Student: The binder covers a patch of helices and loops where aromatic and other nonpolar side chains lie among charged ones. The patch belongs to a G-D-S-L family lipolytic protein from Lachnoclostridium.

The target sequence is: MKIKTGSRLLFTGDSITDVGRVRPIGEAPYGLGEGYPKLVSGMLTAFLPELKIHVLNTGISGNTIRDLRARWQTDVLDQNPDWVSMMIGVNDVWRHFDRPFEPNIWVSKEEYIKTYRELIEMTKDKVKGMVLIAPYYIDKNETDPMTAMVRDFASVVKELAKEYQVIFCDVQKEFDEAQKNLHHMGISVDRVHPNGGNSPGHFILAKSFLKSVECWPIE

The starting design, a 94-residue minibinder, is: SRGMKILASTLEEMLGLVDKLSGEEFLQAIIAMDLFLEGVDFANQDEQYAARTFVQALFGANFDYEYSGDEEQFKKDLKEILRKSIAYIKENFL

A model of the two together, with the target as the first chain:
Amino acid sequence: MKIKTGSRLLFTGDSITDVGRVRPIGEAPYGLGEGYPKLVSGMLTAFLPELKIHVLNTGISGNTIRDLRARWQTDVLDQNPDWVSMMIGVNDVWRHFDRPFEPNIWVSKEEYIKTYRELIEMTKDKVKGMVLIAPYYIDKNETDPMTAMVRDFASVVKELAKEYQVIFCDVQKEFDEAQKNLHHMGISVDRVHPNGGNSPGHFILAKSFLKSVECWPIE
Amino acid sequence: SRGMKILASTLEEMLGLVDKLSGEEFLQAIIAMDLFLEGVDFANQDEQYAARTFVQALFGANFDYEYSGDEEQFKKDLKEILRKSIAYIKENFL
């Protein structure tokens, strides 16, 4: 078990993490929202109750890494987490596509690297561990421009996790596996936000996270 | 190329729908367009980039609408995106 008994586990990021979590700070059991942080908390409680892990959620819809940096002190460090999980980057890529005529608001790969490194440096000596969840995009076509750019940003996260000796969570790998039997419409109609309802995309995210910290309870 | 002519024509049809559909109905039109364009053969990576860009700009406007609930602003954003995208295609690919 990588996460010590009694740990505070904080999830942060964007809309994929937010999913209606309570403000200002979403806390288990009722404030986590309807996404993968809730599912992680539920699975830990149901299958590993002896760990007594307390889950928090400070995801904010629409955030780029620039936005996350601006609130890191209040929404992450001041919450005194033992473990920080962050998933950020898809909006950093998406601004290049959904705001094609506003290049001043884009986050470049260079800024993404610099800012991500800064967040790790601010955090690594104040916590027991970090999980860096790669951004993902649900598409089979590796030559699609948004797919390619998301995978490029995900490679940044992988290299930073290696450099700082923290956990890399490769959720794209799990989505690629799922797409062998599921069309993206069954996971995410816009290829980014998991569908509501039964939420197979959020279950895939929860499974990937739990495997990355060696808490996946299924043999 | 033929792919870019199809894209421009599709975006023009979408522009004609902005004032005819509710915000929620327009999301379904964006989804249908994205699926339709999967079957279109684009000549090169620049054309693929443009197509992905304009589809994602429409999805981005819809995400803002779902957050704000402001349907009037949504329609304004949609028209601006569609007009600029069509002009860009005509100037650079047609």

How do they meet?

Tutor: Binder helix 3 runs across target W94, F97, P145 and M146 and reaches target S15 and H193. Helix 2 meets target M185, V189 and R191, while helix 4 touches target F101. All structures and outcomes here are computed, not measured, so real binding may differ.

Student: What does Y49I do in helix 3?

Tutor: It is predicted to be tolerated, and the start remains the running best. Tyrosine rests against target F97 and P145, whereas isoleucine keeps only P145. The ring's contact with F97 therefore seems dispensable here.

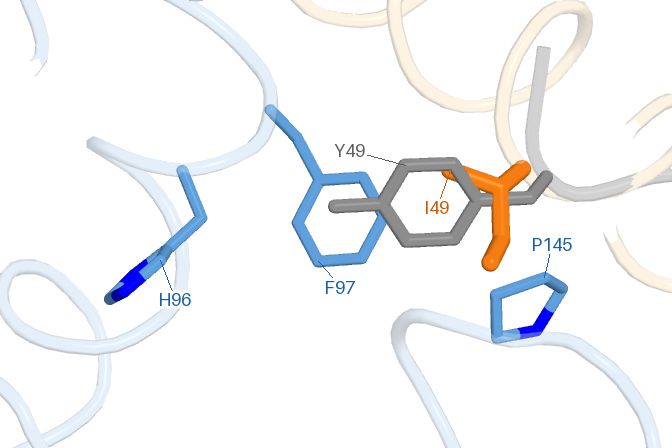
Y49I beside target H96, F97 and P145, with the old side chain gray, the new one orange and target residues blue. The close-ups each come from a single predicted structure, whose polar contacts are dashed; a bond that most other predictions lack is treated as absent in the text.

Student: And Q48K, next door?

Tutor: That is expected to enhance affinity, and it becomes the running best. Both glutamine and lysine lie against target P145. The mutation adds a positive charge, but no new partner appears, so the contacts leave the gain unexplained.

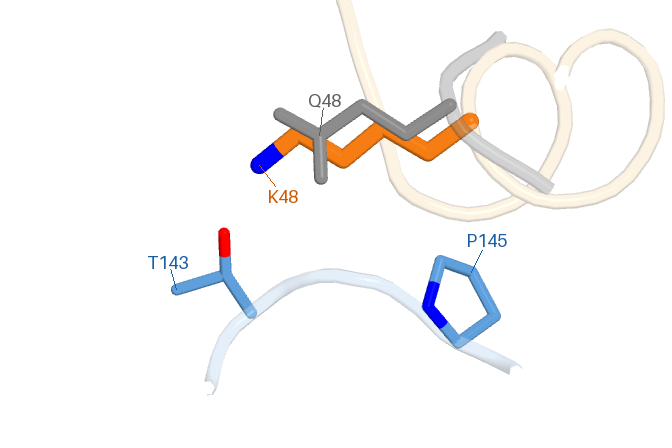
Q48K with target T143 and P145.

Student: What about reversing a charge in helix 1 with R2E?

Tutor: Predicted affinity is about the same, so R2 stays. Neither side chain has a lasting contact with the target. Elsewhere, binder A57 picks up target P100, without evident benefit.

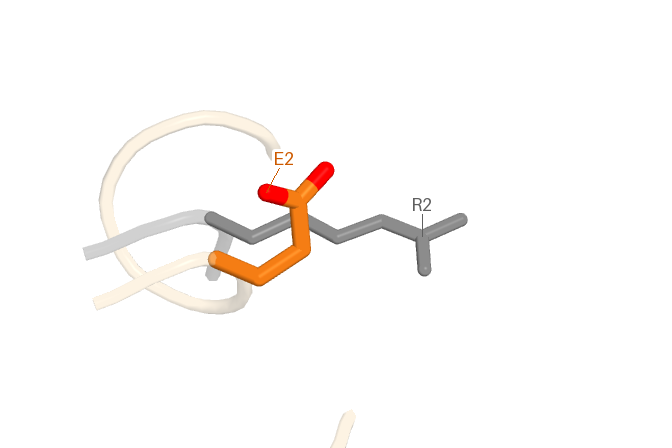
R2E, with no target residue near enough to draw.

Student: How does K84V in helix 4 fare?

Tutor: It is a predicted loss and is set aside. Valine touches target F101 as lysine does, but binder T53 loses target F97, and binder Q56 loses a hydrogen bond to target W94. The short, branched side chain may alter how neighboring helix 3 sits.

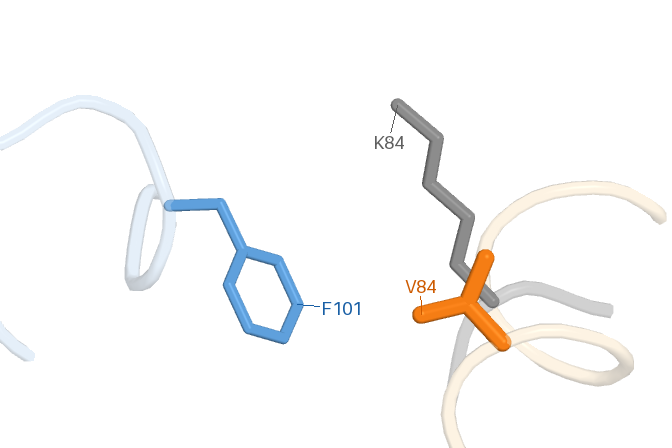
K84V next to target F101.

Student: T53S removes a methyl group in helix 3. What follows?

Tutor: A large predicted gain, making this the running best. Threonine leans on target F97 and P100; serine keeps the F97 contact and hydrogen-bonds to that residue's backbone. Binder Y49 also gains a hydrogen bond to the target H96 backbone, and binder Y88 meets target F101. Binder Q56 now bonds to target W94 through its own backbone. The smaller residue may let the helix settle more snugly, outweighing losses such as the salt bridge from binder D64 to target R99.

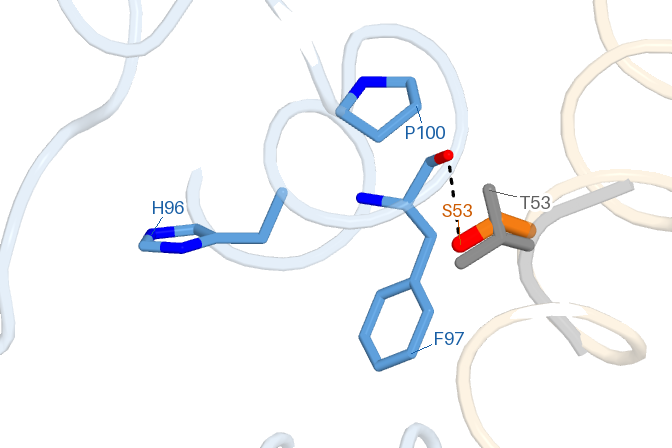
T53S with target H96, F97 and P100.

Student: What happens with L35T, S53W, Q56F and Y88V together?

Tutor: This mutant is predicted to be severely damaging and is dropped. It cannot be placed reliably on the target, so its contacts are unknown. In the running best, S53 hydrogen-bonds to target F97, and Q56 to target W94 and Y137. Bulky rings could crowd those sites, though the mutations at 35 and 88 may share the blame.

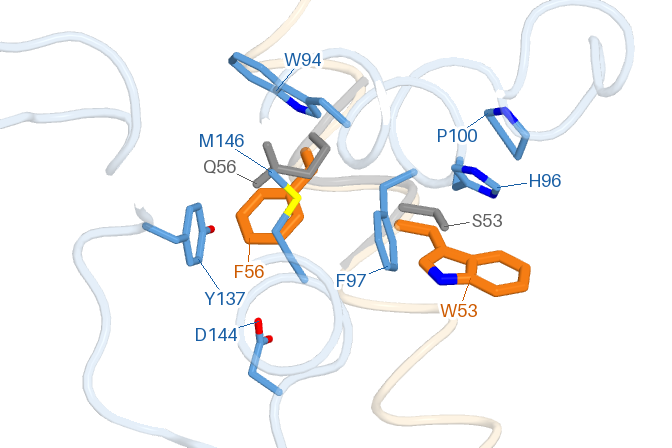
Q56F and S53W among target W94, F97, P100, Y137 and M146.

Student: And M33A, D64E and Y67E?

Tutor: The combination is predicted to be advantageous, and all three carry forward. Y67 has no stable partner, whereas E67 hydrogen-bonds to target S61. E64 grazes target R99, which D64 no longer holds, and position 33 makes no lasting contact either way. A carboxylate suits a serine partner, so E67 is a plausible contributor, but no mutant isolates it.

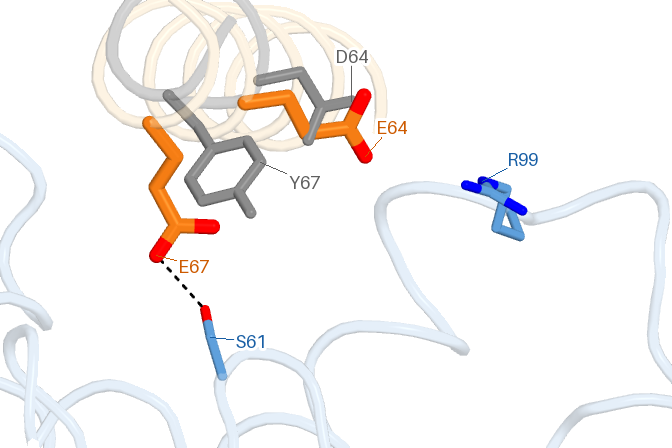
Y67E and D64E with target S61 and R99.

Student: What does D34P do in helix 2?

Tutor: It is expected to reduce affinity sharply, so D34 stays. Aspartate forms a salt bridge with target R191, while proline has no regular partner. Proline also lacks the backbone hydrogen that a helix uses, so both lost charge pairing and helix strain may matter.

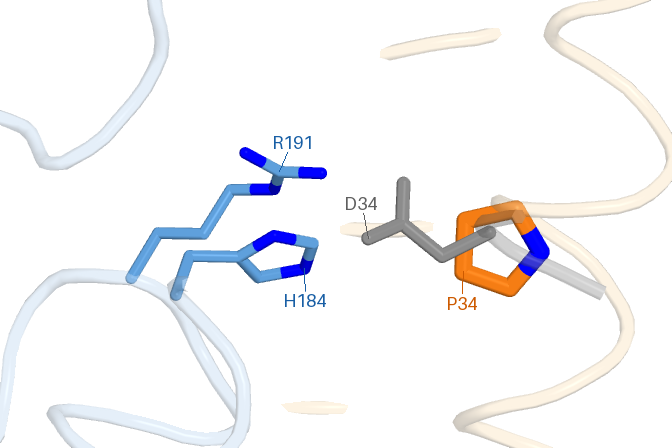
D34P near target H184 and R191.

Student: How about D34Y with L35N and Y49M?

Tutor: That is a large predicted loss, and none is kept. Y34 touches target R191 and hydrogen-bonds to it and to target D139, but the salt bridge is gone. Position 35 trades faint contacts with target H183 and H184 for one with R191. M49 keeps target F97 and adds P145, but gives up H96. Both mutants at 34 remove the acid, which suggests that neutral contacts are a poor substitute.

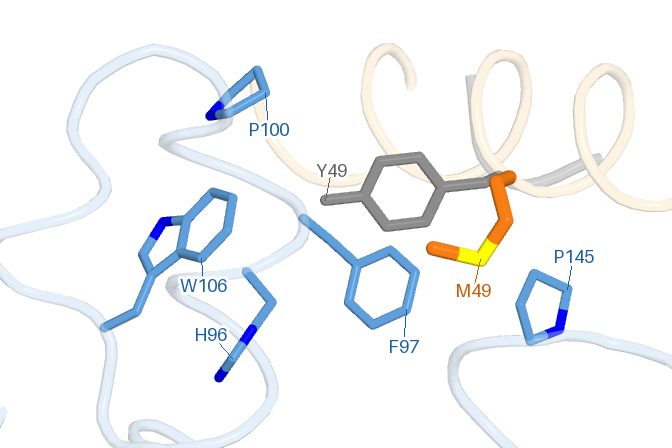
Y49M with target H96, F97, P100 and P145.

Student: What comes of A51K, F59Y, G60L and E72A?

Tutor: Together they are expected to enhance affinity, giving a new running best. Glycine at 60 hardly reaches target W94, while leucine nestles against W94 and D98. Y59 retains phenylalanine's contacts with target V189 and D190, K51 newly brushes target D144, and position 72 stays out of contact. Binder Q56 loses target F97 but gains a hydrogen bond to the D190 backbone. Leucine may fill a gap and steady the helix, although the credit belongs to the group.

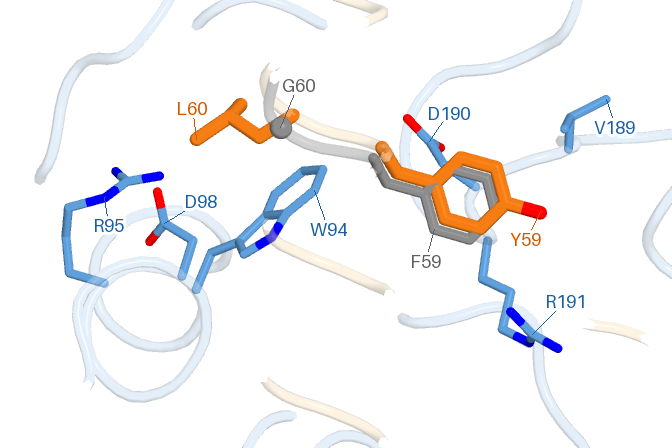
F59Y and G60L with target W94, D98, V189 and D190.

Student: And L35F, E38N, S53T and A57G?

Tutor: They are predicted to be very damaging, leaving the running best unchanged. F35 makes fuller contact than leucine, against target H183 and M185, but N38 only skims target R191, where glutamate forms a salt bridge. T53 loses the hydrogen bond to the target F97 backbone, and G57 keeps little of alanine's contact with target D98. The result fits the earlier preference for serine at 53, though several losses may add up.

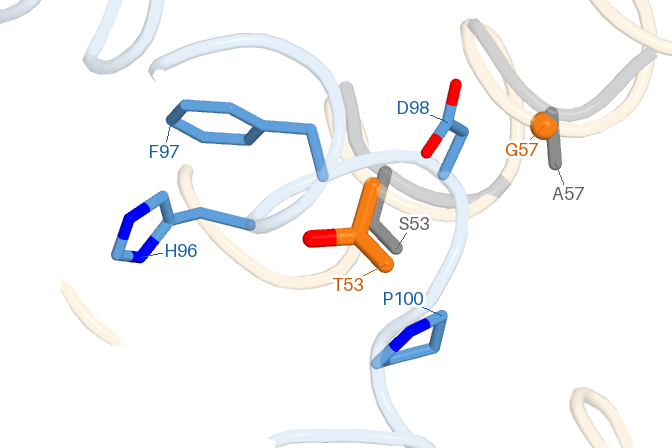
S53T and A57G beside target H96, F97, D98 and P100.

Student: What is the result of A57N, Y59I and F63Y?

Tutor: A steep predicted loss, so the mutant is discarded. No dependable bound arrangement emerges. Beforehand, A57 touches target D98, Y59 covers target V189 and D190, and F63 meets target S15 and H193. Reshaping all three may spoil the fit of helix 3, but their effects cannot be separated.

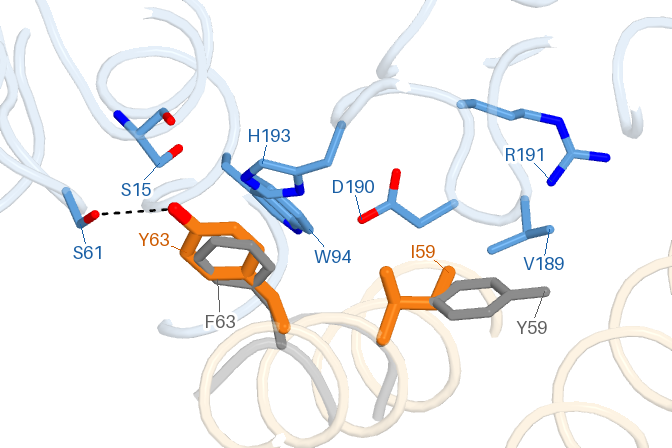
F63Y and Y59I with target S15, V189, D190 and H193.

Student: How do K48A, Q56E and E67Q fare?

Tutor: They are expected to reduce affinity greatly and are not retained. A48 still touches target P145, but Q67 loses the hydrogen bond to target S61. E56 bonds to target W94 and Y137, yet lacks glutamine's bond to the target D190 backbone and lies against target D98. Placing one acid beside another may cost more than the new contacts return.

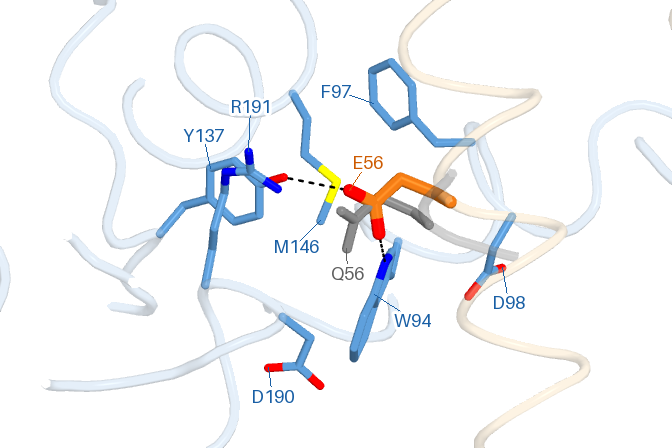
Q56E among target W94, D98, Y137, M146 and D190.

Student: What about K48F, R52Y and E67L?

Tutor: This set is predicted to be highly damaging and is left behind. Its position on the target is too uncertain to describe. R52 normally forms a salt bridge with target D144, hydrogen-bonds to target Y137 and lies along target F97 and M146. Tyrosine cannot supply that charge, nor can leucine replace E67's bond to target S61, so lost polar pairing is a reasonable suspect.

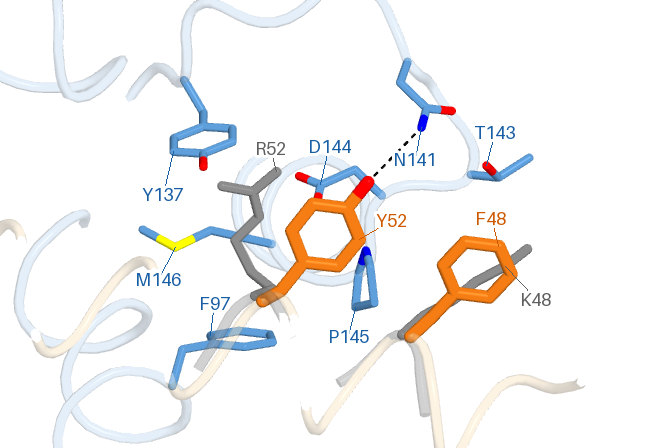
R52Y and K48F with target F97, Y137, D144, P145 and M146.

Student: And Y59V, F63I and E67H?

Tutor: The predicted loss is large, and the running best holds. V59 gives up target V189 and only grazes W94 and D190. I63 meets target W94 in place of S15 and H193, and H67 loses target S61. Binder R52 also loses its hydrogen bond to target Y137. Smaller, branched side chains may lack the reach of the two rings.

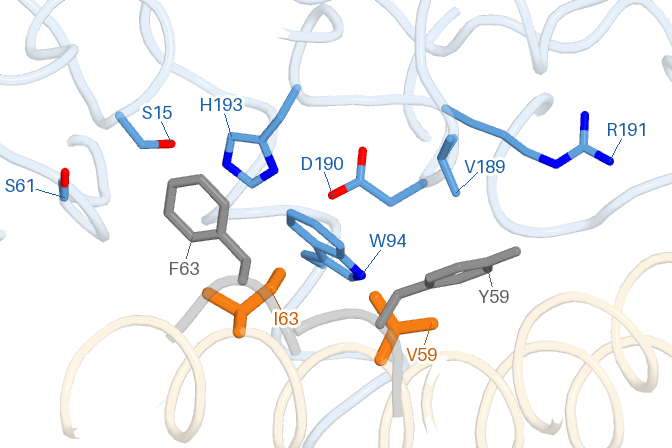
F63I and Y59V near target S15, W94, V189, D190 and H193.

Student: What do K48R, Y49R, R52W and L60A do?

Tutor: They are expected to reduce affinity substantially, so none carries forward. R48 keeps target P145, and A60 keeps target W94 and D98. R49 preserves the bond to the target H96 backbone, though it loses P100. W52 hydrogen-bonds to target D144 and removes a like-charge approach to target R191, but forfeits the salt bridge and the contacts with target F97, Y137 and M146. That points toward position 52 without proving it responsible.

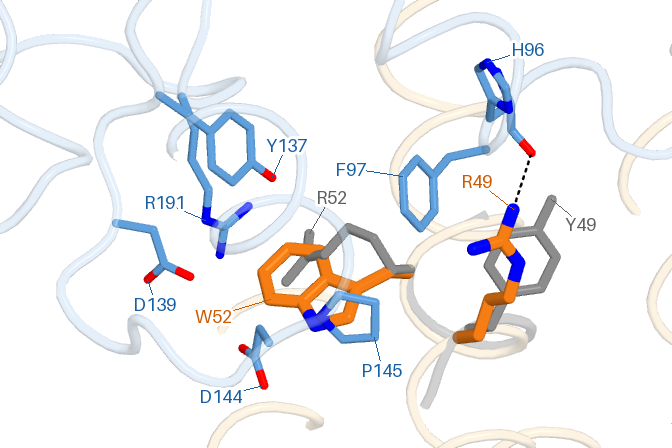
R52W and Y49R with target H96, F97, Y137, D144 and R191.

Student: How does A57I do alone?

Tutor: It is predicted to be damaging, so alanine stays. Both residues touch target D98, but with isoleucine, binder R52 fits less closely against target D144, and binder Q56 loses its bond to the target D190 backbone. The added bulk may nudge helix 3 out of place.

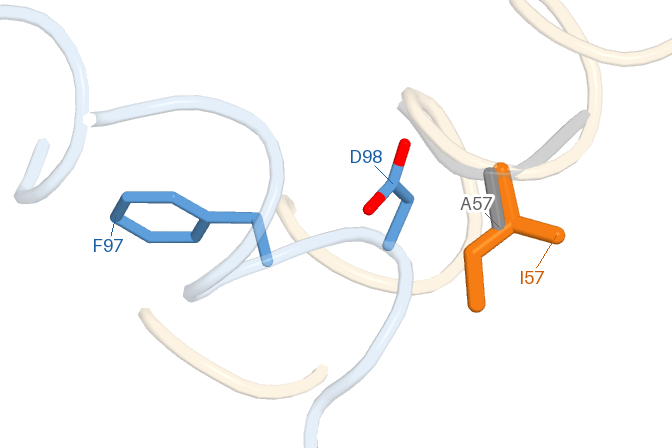
A57I beside target F97 and D98.

Student: And Y49Q?

Tutor: It is predicted to be tolerated, without displacing the running best. Glutamine keeps target F97 but loses tyrosine's contacts with target H96 and P100, including the backbone hydrogen bond. As with Y49I, the position seems less demanding than its contacts suggest.

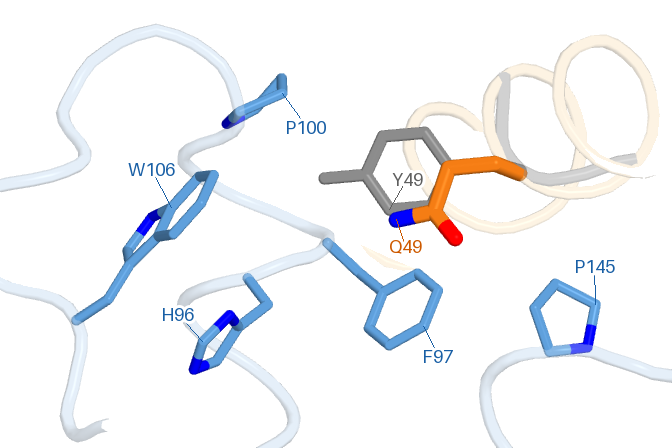
Y49Q with target H96, F97 and P100.

Student: Which design comes out best overall?

Tutor: The one carrying M33A, Q48K, A51K, T53S, F59Y, G60L, D64E, Y67E and E72A. It shows a large predicted gain over the start, with a confidently modeled interface.

Its sequence is: SRGMKILASTLEEMLGLVDKLSGEEFLQAIIAADLFLEGVDFANQDEKYAKRSFVQALYLANFEYEESGDEAQFKKDLKEILRKSIAYIKENFL

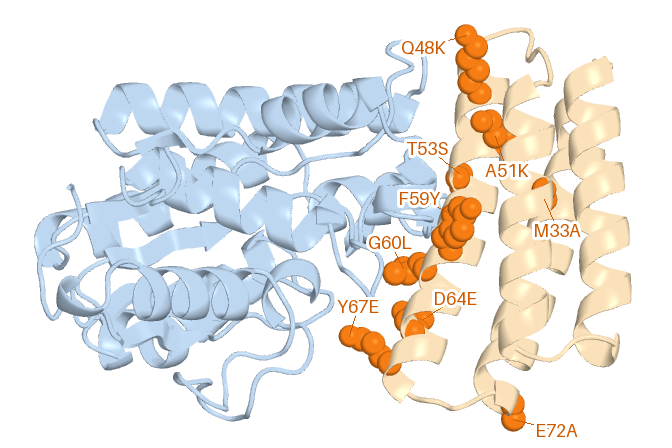
The whole final complex, with the target pale blue, the binder pale orange and side chains that differ from the start as orange spheres.

Student: So what does this target want from a binder?

Tutor: The predictions favor a closely fitting helix 3 with small residues facing target F97 and D98: serine at 53 and alanine at 57. Single mutations support both, along with lysine over glutamine at 48. On helix 2, they favor acids at 34 and, less certainly, 38 to pair with target R191.

Evidence from combined mutations suggests arginine at 52 for target D144, neutral glutamine at 56 near target W94 and D190, and leucine at 60 against W94. It also favors aromatic rings at 59 and 63 for target V189 and H193, and glutamate at 67 for target S61. Position 49 accepts some variety.

The predictions argue against proline at 34, valine at 84, extra bulk at 53 or 57, and combinations that remove the salt bridges to target R191 or D144 or put an acid at 56.